# Mutating a minibinder against the lysozyme inhibitor LprI domain

The target is a lysozyme inhibitor LprI N-terminal domain-containing protein from Photobacterium.

Target sequence: MKYLLLVLVMMLTACSAQQDNDQTMDVSQYVEQTCYNTSTQALSASFDEYIDDRKDELNAIRSELTDENFQQLNFALNHFSTYWSKLEVERNQACEQFAACRYIASNASDLSQVQPSPYCDAPRFEYNVSRVKMVTFLNDVASLELQRTPE

Starting binder sequence: MDLDFDLDNMSVSELMEAARKIIEAAFDFETDDRELAREIAFAGGRLAIALARLLILAGRDEDDEDSEEVQEAVEDVKERSEEAIALLRRAQQ

Backbone model:
Amino acid sequence: MKYLLLVLVMMLTACSAQQDNDQTMDVSQYVEQTCYNTSTQALSASFDEYIDDRKDELNAIRSELTDENFQQLNFALNHFSTYWSKLEVERNQACEQFAACRYIASNASDLSQVQPSPYCDAPRFEYNVSRVKMVTFLNDVASLELQRTPE
Amino acid sequence: MDLDFDLDNMSVSELMEAARKIIEAAFDFETDDRELAREIAFAGGRLAIALARLLILAGRDEDDEDSEEVQEAVEDVKERSEEAIALLRRAQQ
Repeated sequence: MKYLLLVLVMMLTACSAQQDNDQTMDVSQYVEQTCYNTSTQALSASFDEYIDDRKDELNAIRSELTDENFQQLNFALNHFSTYWSKLEVERNQACEQFAACRYIASNASDLSQVQPSPYCDAPRFEYNVSRVKMVTFLNDVASLELQRTPE
Repeated sequence: MDLDFDLDNMSVSELMEAARKIIEAAFDFETDDRELAREIAFAGGRLAIALARLLILAGRDEDDEDSEEVQEAVEDVKERSEEAIALLRRAQQ
């Protein structure tokens, strides 16, 4: 199972490098491809969907809530989007620093030359922490059950 | 100070209102210290999740007021509130 995922990632990386019209790139281009791609867009779309679902659930139970409880839940849901935006900024900054570090430390001119470097352990750690924060928050939001399960 | 809350002596209703005020303070906080601002914002976000969970539990099930879930949610709100208050007080020094 894990070998399949690693092979798929390697193949996708190799395909991307082979399909560039420009075989050389500077660090800005590498950072853009690494940090701002369809996977990042998919993560943000998943969050938007979860928030919309929670808002729809809140509206569906409106008659079961006091005005005060509804207003406080609406307050919390509105602030989830603000918090997500702050998590996105942190992840983007950390990804840019980590990606630039690896590209420069590899003395790279294309994707095939980028490799792990111990000089980049600190920004790698900050990037990993930013990703854990995002995943943890998504899981917390997804676990909220605005309606009580019958039983 | 705006954040002088006696969390240990609050009713559930009082705790939820205090948490709301702490969340607003955390998200409205402005500072030149970018790392401190991030820590405060993350503390506010964690508190908002805890508050939402408590609101759901406390607002819909009057027969389970002593449930383990409600008690755990109350403690989570208290802990997240204390963490946010400590950061906000440190930022004001």

Every structure and binding effect here comes from a prediction model, so each is a plausible guess rather than a measurement.

## 1. Glu17→Ser and Ala52→Val

With Glu17→Ser and Ala52→Val in the starting binder, our first template, computed binding goes down. Helix 1 loses a negative charge, and helix 2 gains a β-branched side chain, which generally suits a helix less well than alanine. Neither binder is placed reliably on the target, so contacts cannot explain the decline.

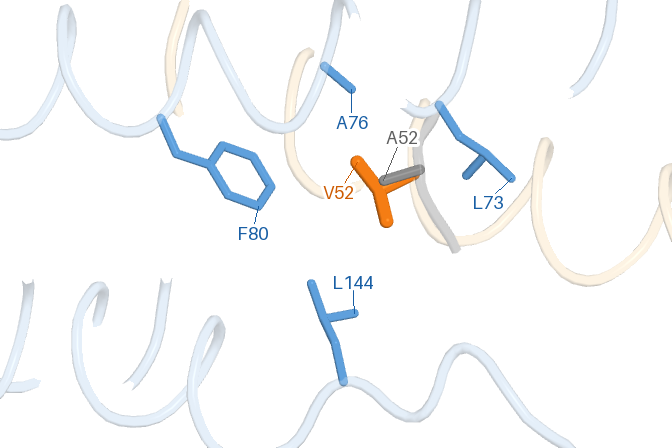
Ala52→Val, with the old side chain in gray, the new one in orange, and target Leu73, Ala76, Phe80 and Leu144 in blue. Throughout, dashed lines are the polar contacts of just the one model drawn; the text goes by what most predictions agree on, which may be fewer bonds.

## 2. Arg38→Val and Ala52→Leu

The predicted effect of Arg38→Val with Ala52→Leu is negative. Both make helix 2 more hydrophobic, yet no dependable binding mode emerges. Both designs that enlarge Ala52 fare worse, but each carries another mutation that could be responsible.

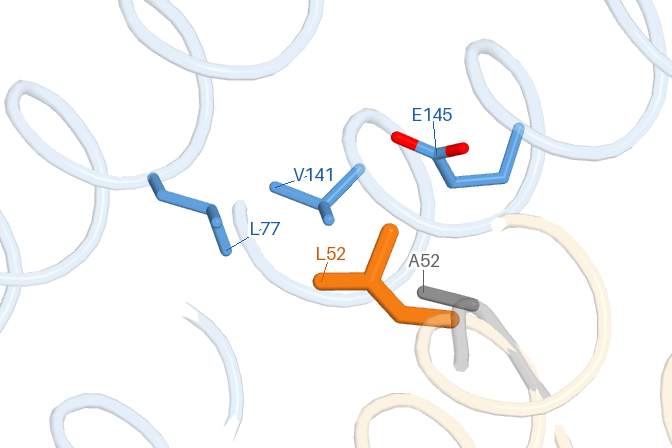
Ala52→Leu with target Leu77, Val141 and Glu145, the old binder overlaid on the new pose.

## 3. Ile49→Ala and Asp64→Pro

Combining Ile49→Ala with Asp64→Pro is predicted to be harmful. The first trims nonpolar surface from helix 2, while the second removes a charge and restricts the backbone of a loop. Either could matter, and the binder's position remains uncertain.

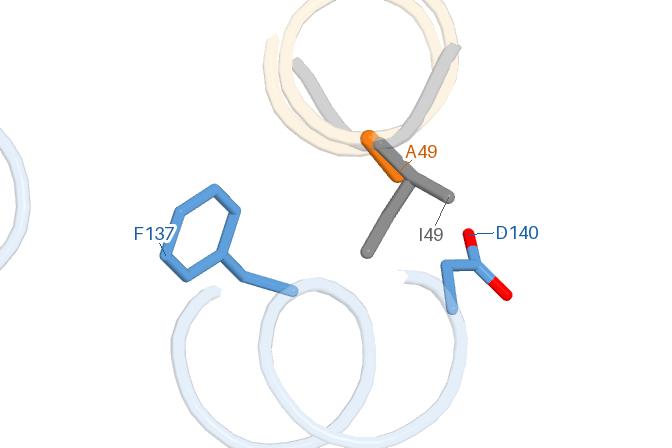
Ile49→Ala with target Phe137 and Asp140, the old binder overlaid on the new pose.

## 4. Arg20→Met and Glu24→Arg

Arg20→Met and Glu24→Arg together lower computed binding. These positions lie a turn apart on helix 1, where opposite charges can stabilize a helix. Losing that pairing is one possible cost, though there are no trustworthy target contacts to compare.

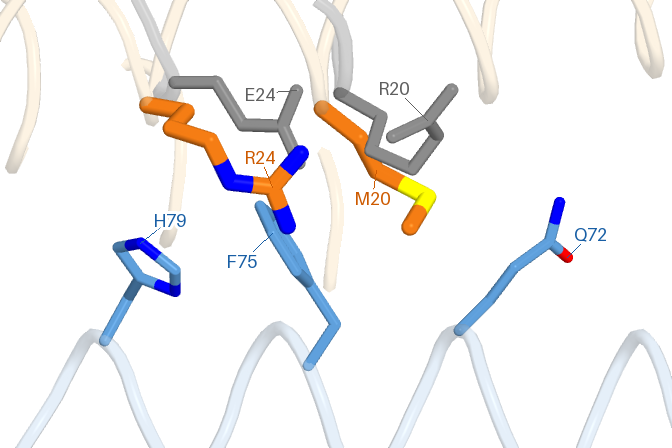
Arg20→Met and Glu24→Arg with target Gln72, Phe75 and His79.

## 5. Arg60→Pro and Asp61→Asn

The loop mutations Arg60→Pro and Asp61→Asn have a negative predicted effect. They remove neighboring charges, and proline limits the shapes the loop can take. With the docking still unresolved, the decline cannot be traced to a contact.

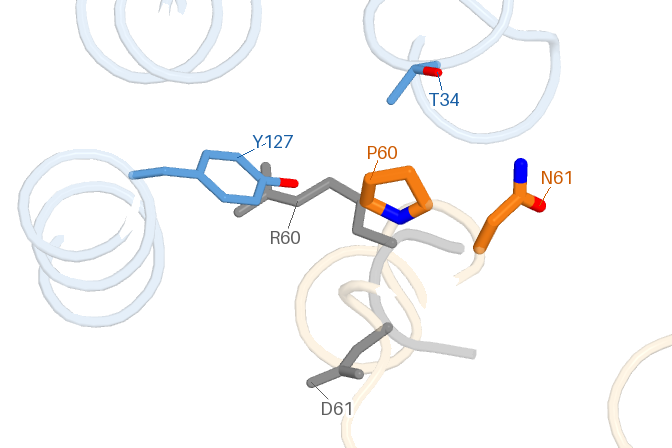
Arg60→Pro and Asp61→Asn with target Thr34 and Tyr127, the old binder overlaid on the new pose.

## 6. Arg53→Phe

On its own, Arg53→Phe is predicted to be harmful. An aromatic ring replaces a flexible, charged side chain on helix 2 without settling the binder onto a site. Extra hydrophobic surface generally helps only where it meets a complementary patch.

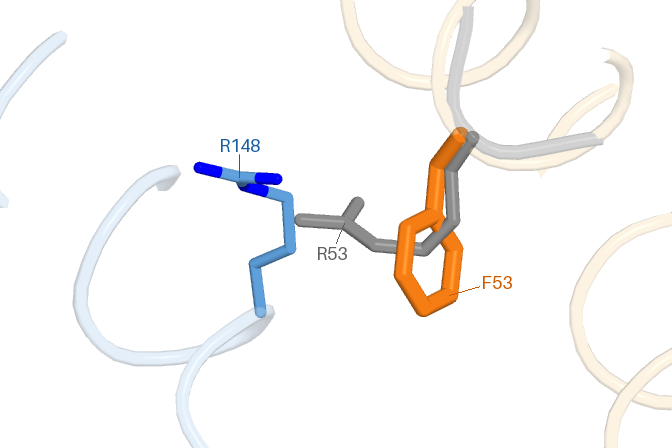
Arg53→Phe with target Arg148, the old binder overlaid on the new pose.

## 7. Phe42→Leu and Ile56→Val

Computed binding goes down with Phe42→Leu and Ile56→Val. Both shrink a side chain on helix 2 while keeping it nonpolar. That may leave less surface to bury, but the modelled complex is too uncertain to confirm it.

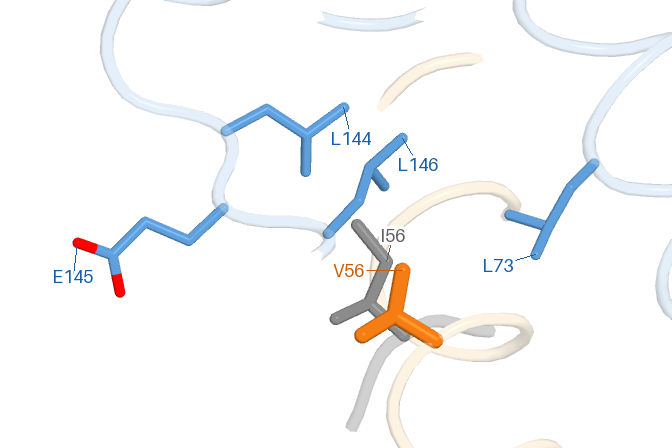
Ile56→Val with target Leu73, Leu144, Glu145 and Leu146.

## 8. Arg53→Asn

For Arg53→Asn, the predicted effect is negative, and the starting binder remains the template. No reliable contacts explain why. Since both an aromatic and a small polar replacement fare worse, arginine's charge, reach or preference for helices may be useful here.

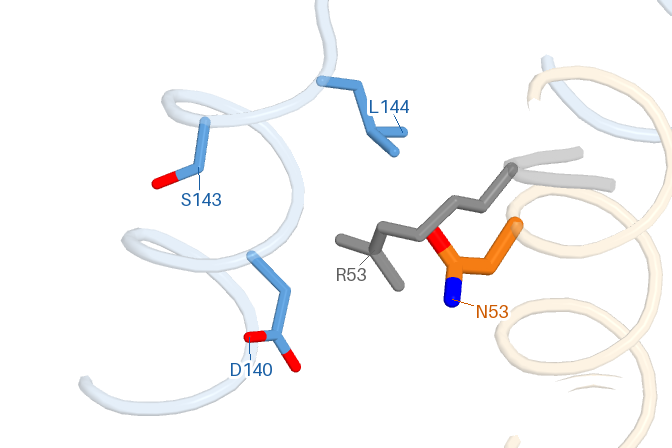
Arg53→Asn with target Asp140, Ser143 and Leu144.

## 9. Arg34→His and Ala48→Leu

With Arg34→His and Ala48→Leu, both on helix 2, computed binding goes up sharply. The binder, previously without a clear placement, now has a well-defined one. Its Leu48 rests against target His79 and Phe80, while His34 makes no consistent contact with the target.

Leucine plausibly reaches ring surfaces that alanine's methyl group is too short to cover. That makes it the likelier contributor, although the mutations are not tested separately. Both are carried forward in the new template.

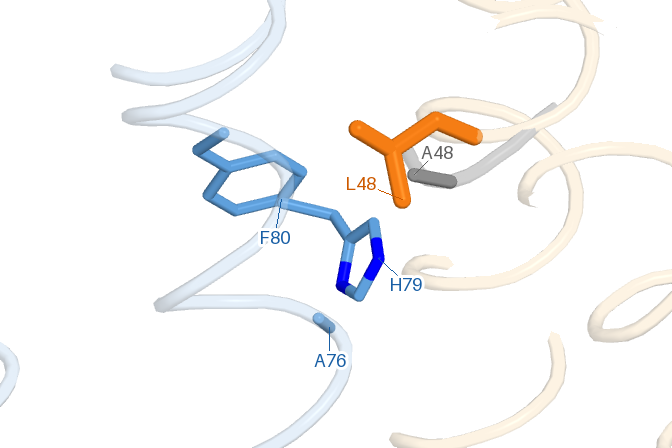
Ala48→Leu with target Ala76, His79 and Phe80.

## 10. Ile49→His

Ile49→His is predicted to be very harmful. In the template, this helix 2 isoleucine lies against target Phe137, Asp140 and Val141, and with histidine the defined binding mode is lost. A flat, polar ring probably fits this largely hydrophobic patch poorly, even with an aspartate nearby.

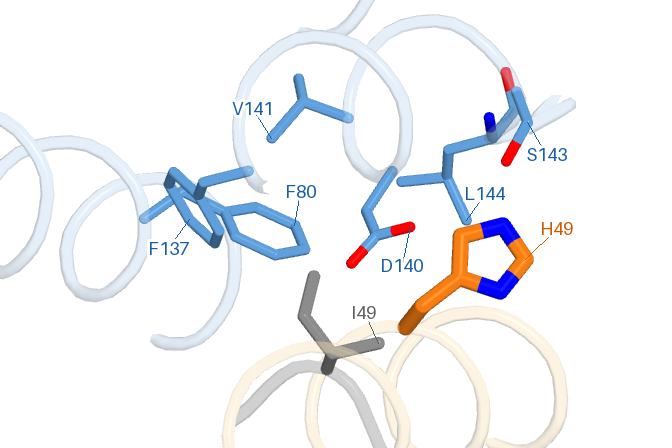
Ile49→His with target Phe80, Phe137, Asp140, Val141, Ser143 and Leu144.

## 11. Met16→Tyr and Ile56→Tyr

Met16→Tyr with Ile56→Tyr has a strongly negative predicted effect. In the template, Met16 on helix 1 only grazes target Gln72, whereas Ile56 on helix 2 nestles against the target loop at Leu144, Glu145 and Leu146. The mutant cannot be placed with confidence. Tyrosine may crowd that loop, though a cost at position 16 is also possible.

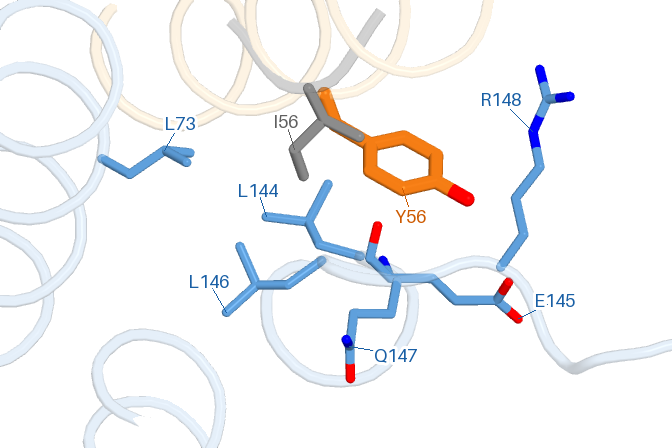
Ile56→Tyr with target Leu73 and Leu144 through Arg148, the variant overlaid on the template's pose.

## 12. Phe27→Lys and Arg60→Phe

Computed binding falls steeply with Phe27→Lys and Arg60→Phe. The template's Phe27, on helix 1, contacts target His79, Thr82, Tyr83 and Lys86, with a backbone hydrogen bond to that lysine. Its loop residue Arg60 lies against target Arg148.

The mutant docks differently: Lys27 forms a salt bridge with target Glu49, and Phe60 meets target Thr34, Cys95, Phe98 and Tyr127. Attractive as these contacts look, they apparently fail to make up for the original arrangement.

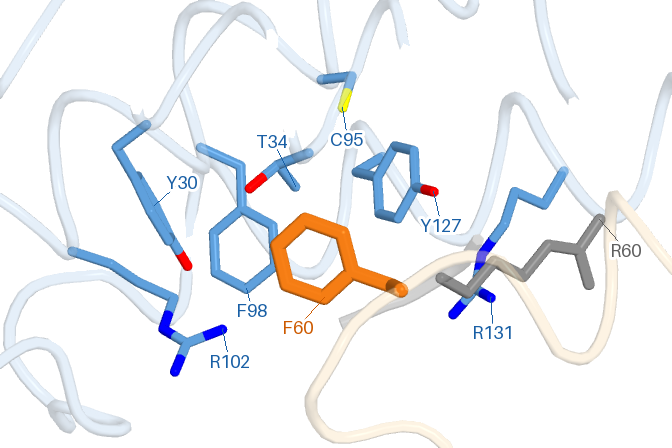
Arg60→Phe with target residues including Thr34, Cys95, Phe98 and Tyr127, the old binder overlaid on the new pose.

## 13. Arg53→Tyr and Leu55→Gln

The helix 2 pair Arg53→Tyr and Leu55→Gln is predicted to be very harmful. Beforehand, Arg53 just brushes target Leu144 and Leu55 sits against target Gln72; afterward, the docking is uncertain. Glutamine may give up useful nonpolar packing, but the earlier replacements of Arg53 suggest that tyrosine could share the blame.

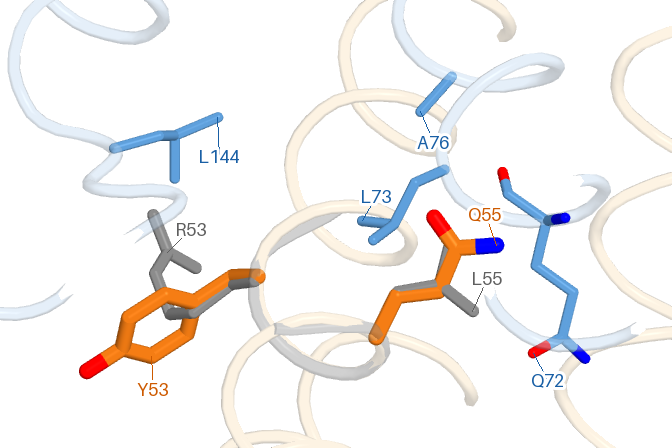
Leu55→Gln and Arg53→Tyr with target Gln72, Leu73, Ala76 and Leu144, the variant overlaid on the template's pose.

## 14. Phe27→Asp and Arg38→Trp

Phe27→Asp and Arg38→Trp send computed binding far down. In the template, Phe27 covers the target patch around Tyr83, and Arg38 on helix 2 touches target Glu90. The mutant has no dependable placement. Aspartate cannot supply a ring's broad surface, and tryptophan lacks a charge to complement glutamate, so either loss could contribute.

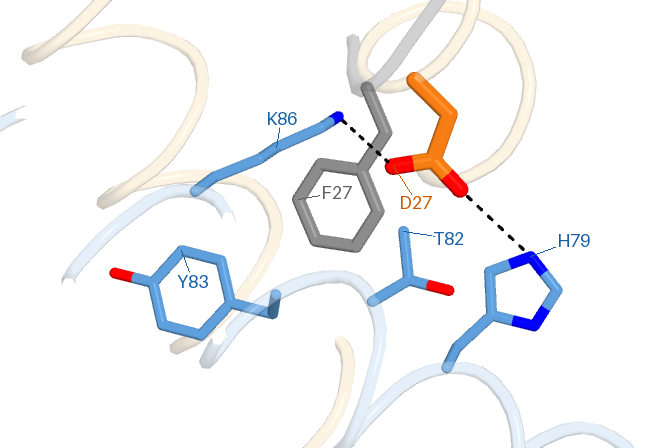
Phe27→Asp with target His79, Thr82, Tyr83 and Lys86.

## 15. Arg60→Tyr

The predicted effect of Arg60→Tyr is negative, so the template stays as it is. Where arginine contacts target Arg148, tyrosine meets target Leu65 and Leu73, and the binder shifts. A ring against leucines is reasonable chemistry, but the shift may compromise the fit elsewhere.

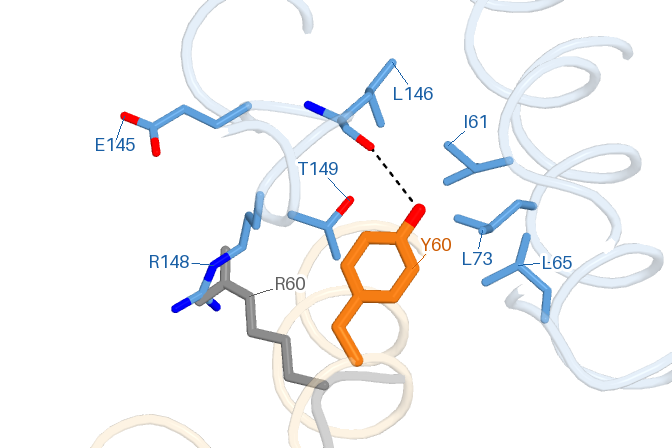
Arg60→Tyr with target residues including Leu65, Leu73 and Arg148.

## 16. Met16→Lys

Met16→Lys is predicted to be helpful and is carried forward. Methionine only skims target Gln72, while lysine settles against it. A long hydrocarbon stem with a charged tip plausibly suits this polar neighbor.

Contacts also appear away from helix 1. Binder Ile56 and Gly59 gain backbone hydrogen bonds to target Arg148 and Asn69, respectively, and binder Arg60 gains a salt bridge with target Glu64. Part of the benefit may therefore come from better seating of the binder as a whole.

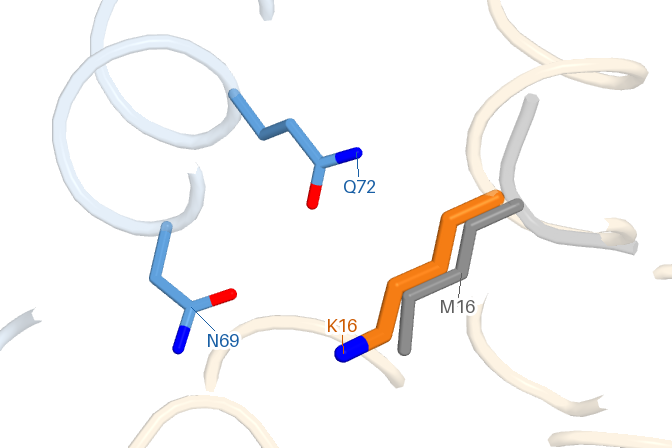
Met16→Lys with target Asn69 and Gln72.

## What the target wants from a binder

The best design carries Met16→Lys, Arg34→His and Ala48→Leu. Its interface is confidently modelled, and its predicted binding is far better than that of the start.

Final sequence: MDLDFDLDNMSVSELKEAARKIIEAAFDFETDDHELAREIAFAGGRLLIALARLLILAGRDEDDEDSEEVQEAVEDVKERSEEAIALLRRAQQ

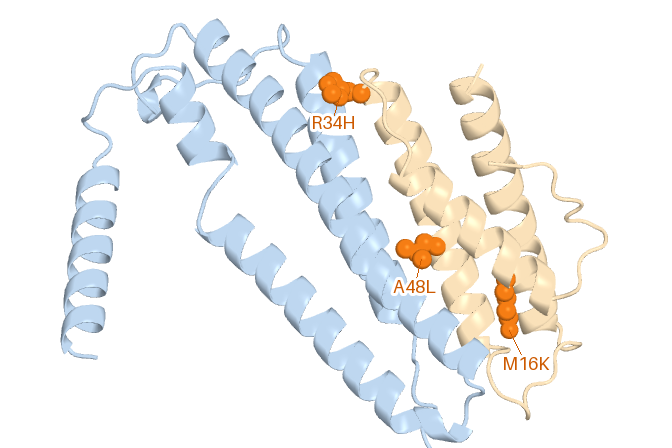
The final complex, with the target in pale blue, the binder in pale orange and the side chains that differ from the start as orange spheres.

The predictions favor a hydrophobic center with closely fitted side chains. Binder Leu48 meets target Ala76, His79 and Phe80, and binder Ile49 and the small Ala52 also touch Phe80. Ile49 extends to the target patch around Phe137 and Val141, Leu55 meets target Gln72 and Leu73, and Ile56 lies along the target loop from Leu144 to Leu146. On helix 1, aromatic Phe27 covers the target's Tyr83 patch, while Arg20, Ile23 and Glu24 gather around target Phe75.

Around that center, the predictions favor long, positively charged side chains: Lys16 beside target Gln72, Arg53 beside target Leu144, and Arg60 paired with target Glu64 despite the like charge of target Arg148 nearby. Binder Asp63 forms a salt bridge with that target arginine.

They disfavor histidine at binder position 49, phenylalanine or asparagine at 53, and tyrosine at 60. Charges at 27, larger residues at 52, glutamine at 55 and a change of size at 56 also look best avoided, although that evidence comes only from paired mutations.